Target, Stage III sporulation protein AG from Clostridia (possibly one domain of it): MVAGLPVTRKNSKTAEDQNAEKTRLESRLEELLSNVEGVGEVEVIIMTGDEGNTENFSISGNNEVTGVLVAAQGAGSAVTVQNIQQAIMALFQIDANKIRIMKMK

Starting design, an 81-residue minibinder: SWDWDRVIAVAKIFFPDESEEEIRELMREAMNSDEYREMTEEIRELVREAERRGIPSELVAHIAMITGLLGLKRIRRRRRA

Modelled complex:
Amino acid sequence: MVAGLPVTRKNSKTAEDQNAEKTRLESRLEELLSNVEGVGEVEVIIMTGDEGNTENFSISGNNEVTGVLVAAQGAGSAVTVQNIQQAIMALFQIDANKIRIMKMK
Amino acid sequence: SWDWDRVIAVAKIFFPDESEEEIRELMREAMNSDEYREMTEEIRELVREAERRGIPSELVAHIAMITGLLGLKRIRRRRRA
Repeated sequence: MVAGLPVTRKNSKTAEDQNAEKTRLESRLEELLSNVEGVGEVEVIIMTGDEGNTENFSISGNNEVTGVLVAAQGAGSAVTVQNIQQAIMALFQIDANKIRIMKMK
Repeated sequence: SWDWDRVIAVAKIFFPDESEEEIRELMREAMNSDEYREMTEEIRELVREAERRGIPSELVAHIAMITGLLGLKRIRRRRRA
């Protein structure tokens, strides 16, 4: 009765690999932003990718952040939203058009 | 090479009541701390991650600086009690 278990349990490894890559840089930002007054819990997603404009490849593949998503418990307050936006603009050096801040439930 | 004007601009967002001179003093104290030495290994891993994802490595430098300043501010607040 104690035969070898099926190999079905090996599928769990792929889920852990995805979580490990997702959390390191965003996790540090979440910790930093949570120290801003009024923010509370926060989740951050950093977006990179192609612009869709083929001529912009002329900069020899310079990578850039195309968007930053922030979900924060305190984002119901206009003052808190302003503080988060200013922090992201200073840290990333991107325009406000690339920043989206949402209230976390 | 570091752009100190940008580092100070970022620090002012997190510490709006501190003068530029006080921020420079806090940065000197943070650089001499044991916490900064421990962060150096984490910074190297964060830089490698940023390079793999195509994220500018300057972001990691800003994160490390603000983390060190936050640690020092917690120590200073304890002295007011």

The target site centers on two helices. One offers Leu25, Leu29 and Leu32 among charged residues; the other carries Ala90, Leu91 and Phe92. A strand bearing Ile46 and several loops border them.

All structures and outcomes here are computed, so read every binding effect as a prediction. Each trial mutates the template, the best binder so far.

## Trial 1: Helices 1 and 4

Do Val10 to His, Val60 to Leu and Ile63 to Met tighten the binder's hold? Prediction: Seemingly not; its grip loosens sharply.

In the template, Val10 rests on target Ala90 and Leu91, Val60 grazes Leu25, and Ile63 meets Leu29 and Leu32. The variant cannot be placed reliably, perhaps because these hydrophobic spots tolerate little reshaping.

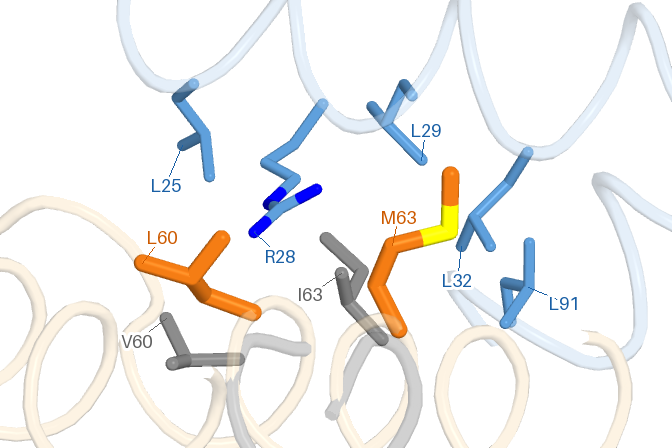
Ile63 to Met and Val60 to Leu, overlaid on the template pose near target Leu25 and Leu32, with old side chains gray, new ones orange and target residues blue. These views use one predicted model apiece and draw its polar contacts as dashes; a bond that most other predictions lack is treated as absent in the text.

## Trial 2: Helix 3 and its loop

Do Glu45 to Gln, Glu49 to His and Ile55 to Tyr give the target a stronger partner? Prediction: No, a much weaker one.

Glu45 pairs with target Arg24, Glu49 hydrogen-bonds to Leu25's backbone, and Ile55 nestles against Leu25, Ile46 and Thr48. No dependable pose emerges, and no single mutation can be blamed.

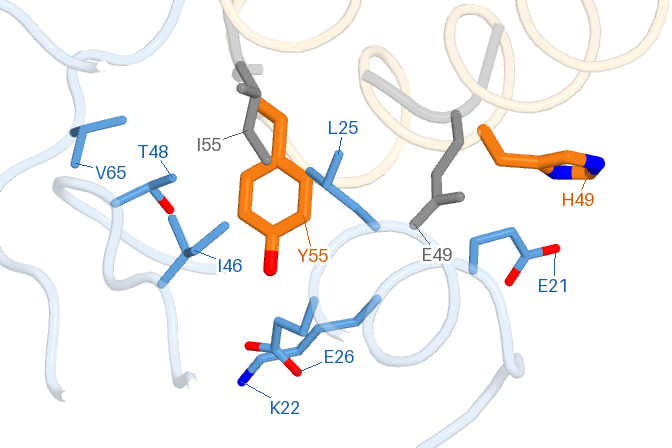
Ile55 to Tyr and Glu49 to His near target Leu25, Glu26 and Ile46.

## Trial 3: Positions 6, 14 and 49

Do Arg6 to Met, Phe14 to Gln and Glu49 to Phe make the binder stickier? Prediction: No, far less sticky.

The mutations remove side chains that hydrogen-bond to target Gln93 (Arg6) and Leu25 (Glu49), and put a polar group where Phe14 covers Leu32 and Val36. Any of these could explain the uncertain pose.

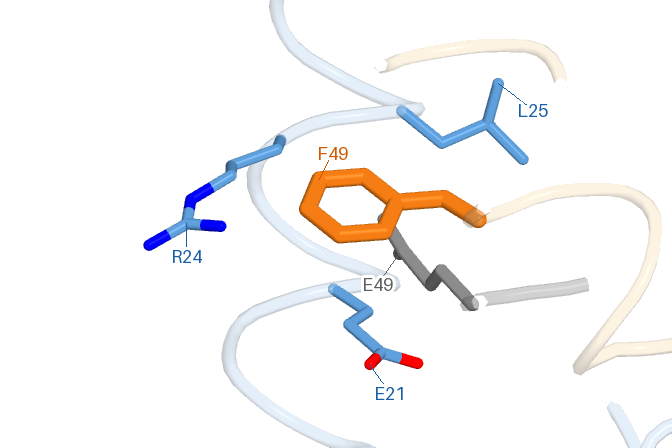
Glu49 to Phe beside target Glu21, Arg24 and Leu25.

## Trial 4: Positions 42 and 55

Does the variant with Glu42 to Gln and Ile55 to Tyr hold on more tightly? Prediction: Seemingly not; its grip loosens.

Neutral glutamine cannot keep Glu42's salt bridge to target Arg28, and tyrosine may be too bulky for Ile55's niche. The pose is again unresolved.

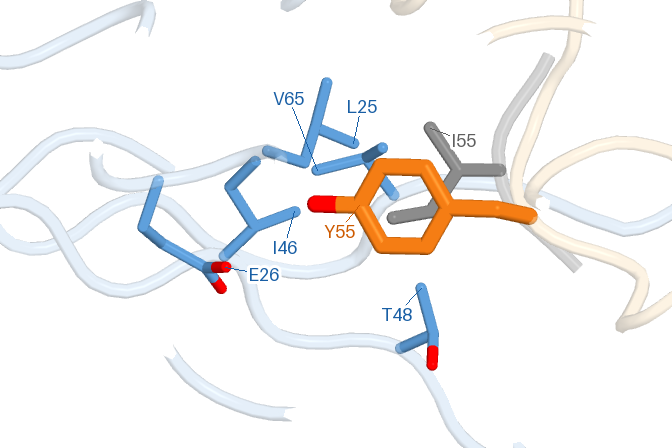
Ile55 to Tyr, overlaid on the template pose near target Leu25, Ile46 and Thr48.

## Trial 5: Helices 3 and 4

Do Glu45 to Arg, Leu59 to Thr and Leu70 to Tyr make a stronger partner? Prediction: Yes, a stronger one.

Thr59 keeps leucine's contacts with target Leu91 and Phe92 and adds a hydrogen bond to Leu91's backbone. Tyr70 reaches target Leu32 as well as Asn35. These gains may outweigh Arg45 trading a salt bridge for like-charge contact with target Arg24. All three mutations enter the template.

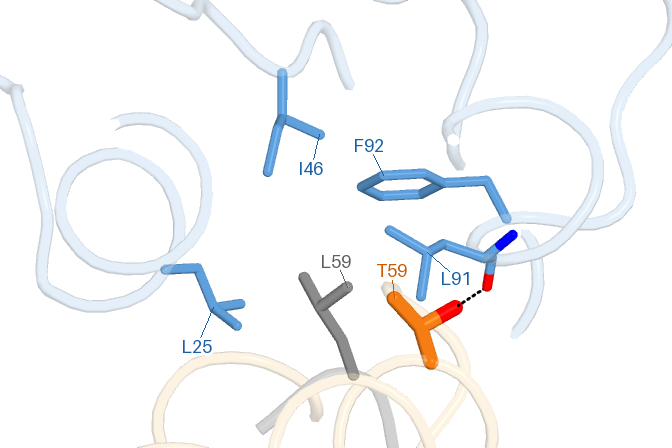
Leu59 to Thr beside target Leu91 and Phe92.

## Trial 6: Three hydrophobic positions

Do Ile13 to Leu, Leu46 to Phe and Ile55 to Phe increase stickiness? Prediction: No, they cut it sharply.

Ile13 lies against target Gln86 and Ala87, Leu46 against Arg24 and Leu25, and Ile55 against Ile46, Thr48 and Val65. The replacements stay hydrophobic, yet no clear pose survives, suggesting that shape matters too.

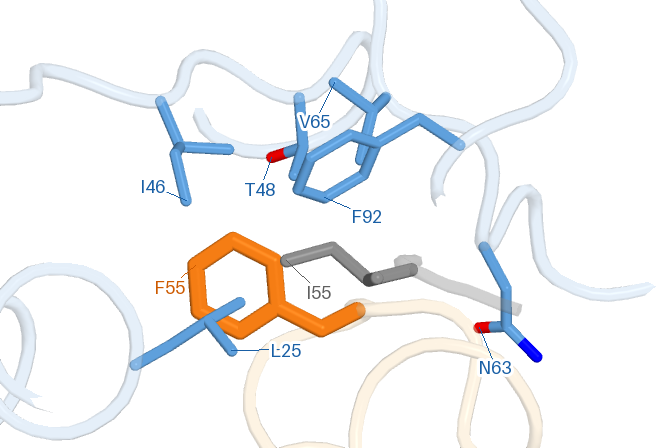
Ile55 to Phe near target Ile46, Thr48 and Val65.

## Trial 7: The loop glycine

Does Gly54 to Ile tighten the hold? Prediction: Seemingly not; the grip loosens greatly.

Gly54 just brushes the target loop from Asn63 to Val65, and this mutation alone leaves the pose uncertain. A branched side chain may crowd that loop or resist a turn that glycine makes easily.

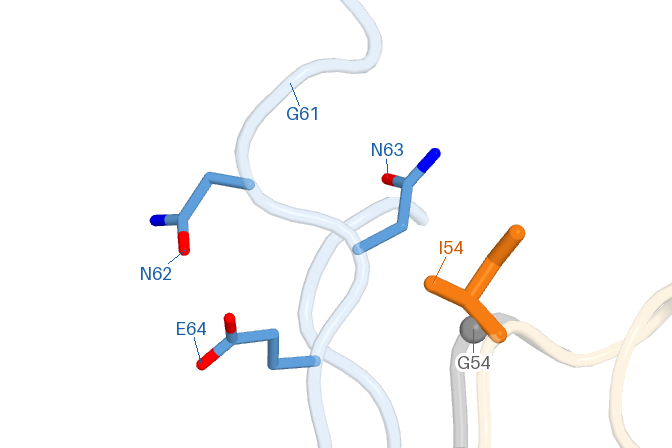
Gly54 to Ile near target Asn62, Asn63 and Glu64.

## Trial 8: Positions 46 and 70

Do Leu46 to Lys and Tyr70 to Phe give the target a stronger partner? Prediction: No, a far weaker one.

Lysine brings positive charge to where Leu46 meets target Arg24 and Leu25, while phenylalanine drops the hydroxyl from the ring beside Leu32 and Asn35. Repulsion is plausible, but there is no trustworthy pose to check.

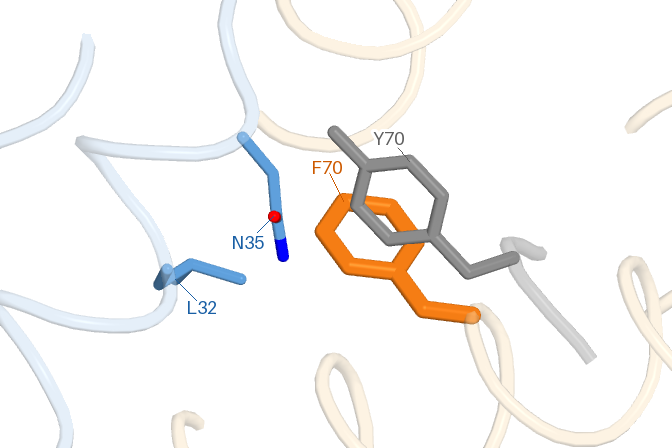
Tyr70 to Phe beside target Leu32 and Asn35.

## Trial 9: Positions 6, 14 and 70

Do Arg6 to Lys, Phe14 to Val and Tyr70 to His make the binder stickier? Prediction: No, less sticky.

Lys6 still touches target Gln93 and adds Ala90. However, Val14 keeps only Leu32 of the target's Leu32, Leu33 and Val36 patch, and His70 loses Leu32. Thinner hydrophobic cover probably outweighs the contacts gained.

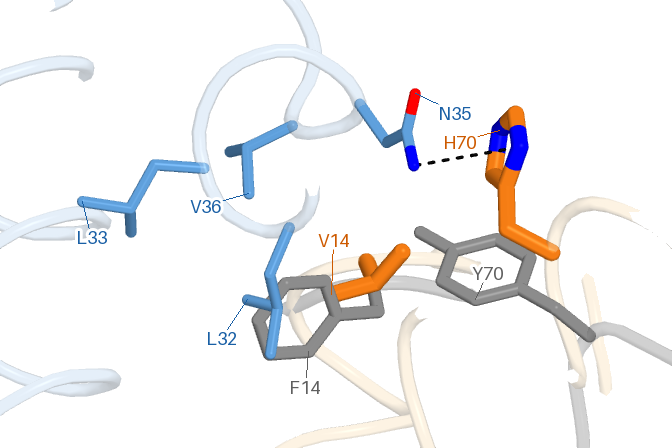
Phe14 to Val and Tyr70 to His near target Leu32, Asn35 and Val36.

## Trial 10: Position 6

Does the Arg6 to Gln variant hold on more tightly? Prediction: Seemingly not; its grip is much looser.

Arg6 only leans on target Gln93 in this template, too modest a contact to explain why the pose becomes unreliable. The lysine variant kept a pose, so a long, positive side chain may help.

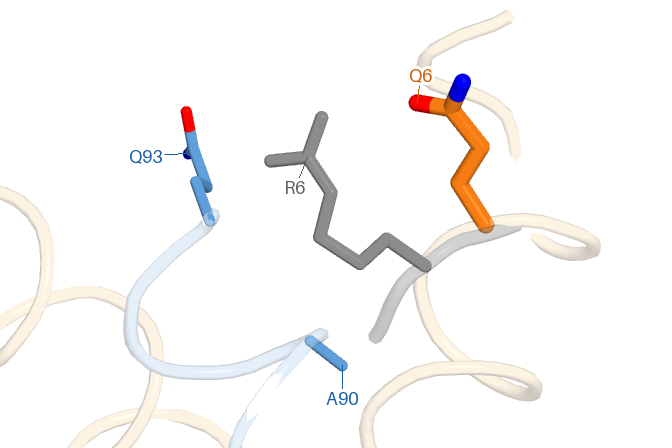
Arg6 to Gln, overlaid on the template pose near target Ala90 and Gln93.

## Trial 11: Positions 42 and 63

Do Glu42 to Gly and Ile63 to Val make a stronger partner? Prediction: No, a much weaker one.

Glycine gives up the salt bridge to target Arg28 and can destabilize a helix. Valine shortens the side chain touching target Leu32 and Leu91. Either could account for the lack of a settled pose.

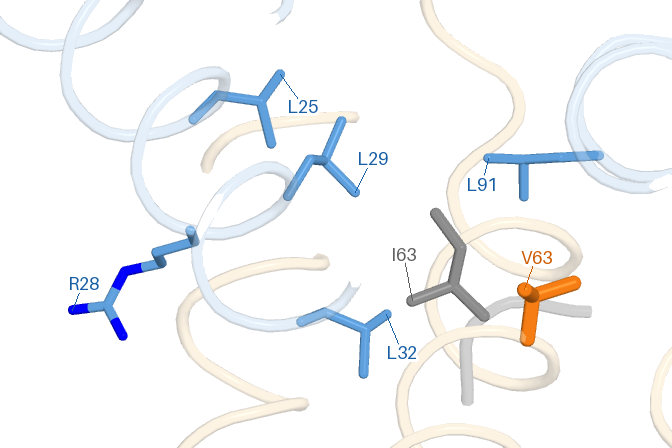
Ile63 to Val near target Leu29, Leu32 and Leu91.

## Trial 12: Position 67

Does Thr67 to Leu make the binder stickier? Prediction: Yes, much stickier.

Threonine hardly reaches target Arg28 and Leu32; leucine settles against both, plus Glu31. It probably fills a gap, burying hydrophobic surface that includes the carbon stems of the charged residues. Binder Glu49 also loses its like-charge approach to target Glu26. Leu67 joins the template.

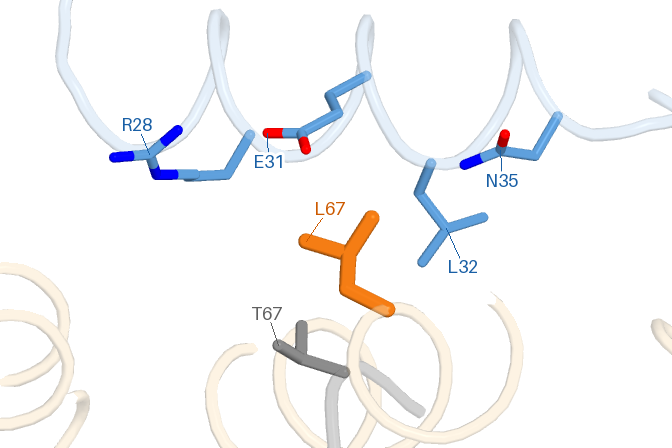
Thr67 to Leu against target Arg28, Glu31 and Leu32.

## Trial 13: Positions 13 and 66

Do Ile13 to Phe and Ile66 to Glu tighten the hold? Prediction: Seemingly not; the grip slackens badly.

A large ring replaces Ile13 beside target Gln86 and Ala87, and a charge replaces Ile66 on Leu32. With no credible pose, crowding and a buried charge both remain suspects.

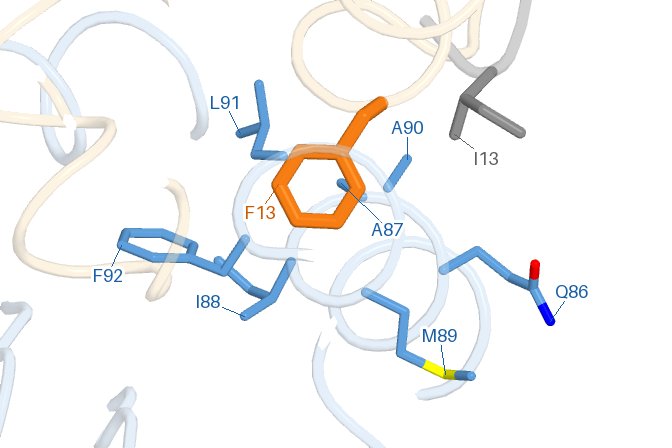
Ile13 to Phe, overlaid on the template pose near target Gln86, Ala87 and Ala90.

## Trial 14: Positions 13 and 75

Do Ile13 to Val and Ile75 to Arg give the target a stronger partner? Prediction: Yes, a stronger one.

Val13 keeps target Gln86 and exchanges Ala87 for Ala90, so a smaller side chain may suit this helix face. Position 75 makes no lasting target contact either way, though it could contribute indirectly. Both mutations are kept.

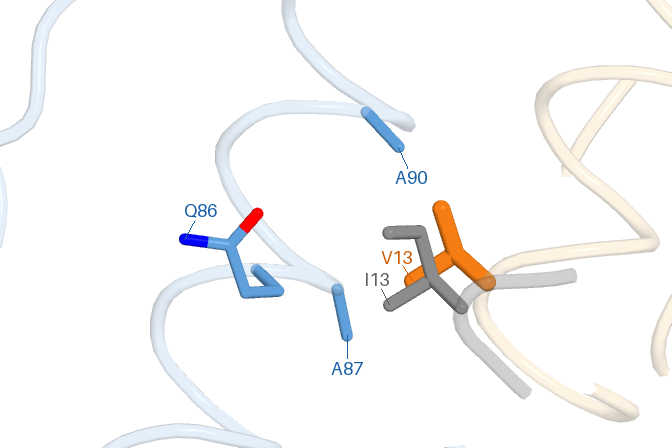
Ile13 to Val near target Gln86, Ala87 and Ala90.

## Trial 15: Positions 53 and 67

Do Arg53 to His and Leu67 to Lys add stickiness? Prediction: No, the binder is far less sticky.

Arg53 forms a salt bridge with target Glu26 and a hydrogen bond to Ile46's backbone; His53 bonds to Glu21 instead. Lys67 pairs with target Glu31 and retains Leu32 but loses Arg28. Binder Leu46 also leaves target Leu25 and Arg28. The new polar bonds apparently cannot repay these losses.

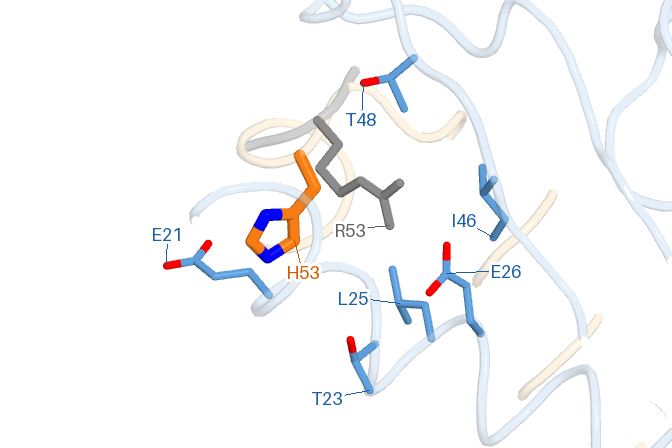
Arg53 to His near target Glu21, Glu26 and Ile46.

## Trial 16: Positions 32 and 70

Does the variant with Asn32 to Gly and Tyr70 to Val grip more tightly? Prediction: Seemingly not; its grip loosens.

Binder position 32 stays off the interface, and Val70 touches target Asn35 as tyrosine does. The contacts leave the drop unexplained, though glycine may weaken helix 2.

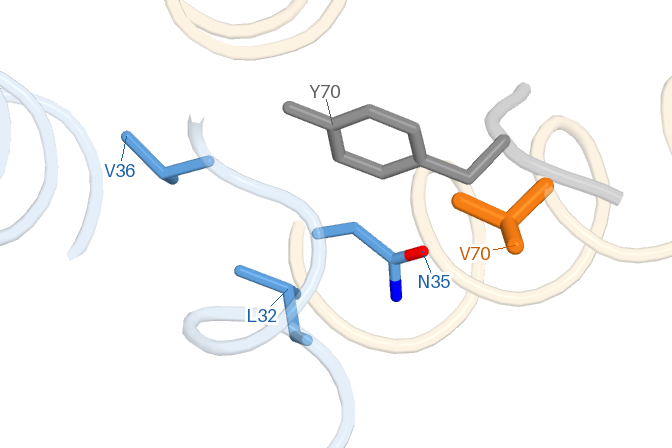
Tyr70 to Val near target Leu32, Asn35 and Val36.

## Trial 17: Positions 2 and 63

Do Trp2 to Ser and Ile63 to Leu make a stronger partner? Prediction: No, a roughly equivalent one.

Position 2 has no stable target contact. Leu63 keeps target Arg28, Leu29 and Leu32 but loses Leu91, while binder Ile55 gains target Phe92 and Val60 loses Leu25. These shifts may cancel, and the template stays unchanged.

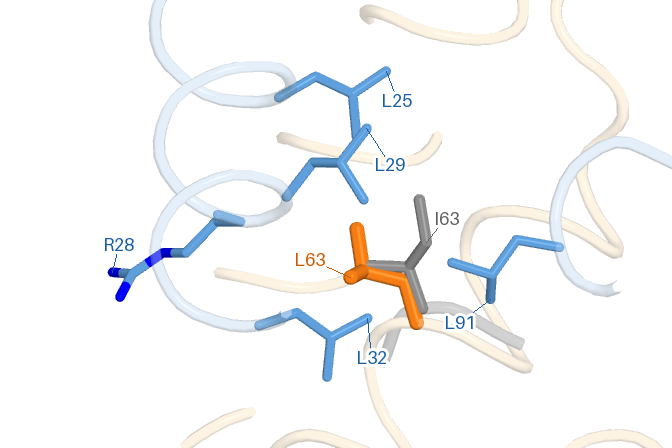
Ile63 to Leu near target Leu29, Leu32 and Leu91.

## Trial 18: Positions 30 and 58

Do Ala30 to Phe and Glu58 to Arg make the binder stickier? Prediction: Yes, stickier.

Neither original residue holds a target contact, and afterward only Arg58 skims Gln93. Binder Tyr70 regains target Leu32, while Arg45 and Leu46 lose contacts. These shifts do not clearly explain the gain. Both mutations are kept.

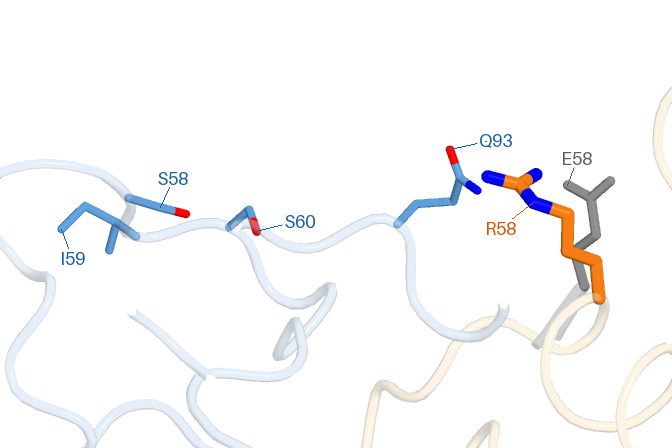
Glu58 to Arg near target Ser58, Ser60 and Gln93.

## The resulting design

The best design combines the mutations of trials 5, 12, 14 and 18, and is predicted to bind far better than the start: SWDWDRVIAVAKVFFPDESEEEIRELMREFMNSDEYREMTEEIRRLVREAERRGIPSRTVAHIAMILGLYGLKRRRRRRRA

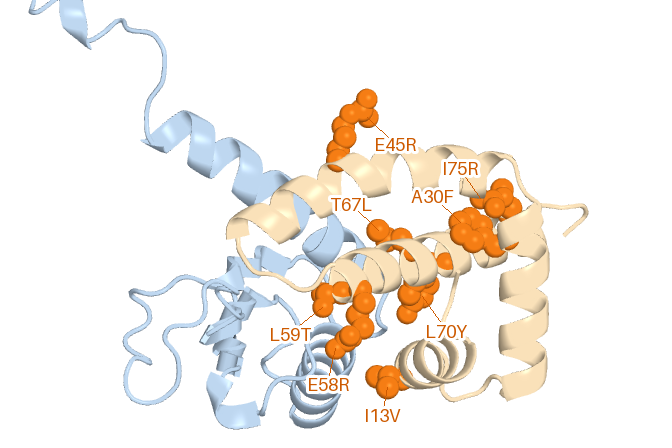
The final complex, with the target pale blue, the binder pale orange and mutated side chains as orange spheres.

## What this target wants

The predictions favor hydrophobic cover around target Leu32 and Leu91, supplied by binder Phe14, Ile63, Ile66, Leu67 and Tyr70. Leucine at 67 is the clearest single gain, and leucine seems tolerable at 63. Compact side chains suit the target's other helix: Val10, Val13 and Thr59, which also bonds to Leu91's backbone.

Around this core, the models favor keeping Glu42 paired with target Arg28, Arg53 paired with target Glu26, and binder Ile55 tucked against target Ile46.

They disfavor isoleucine at Gly54 and glutamine at Arg6, each tested alone. Grouped mutations also caution, less firmly, against aromatic rings at 13 or 55, smaller residues at 14 or 70, and charges at 46, 66 or 67.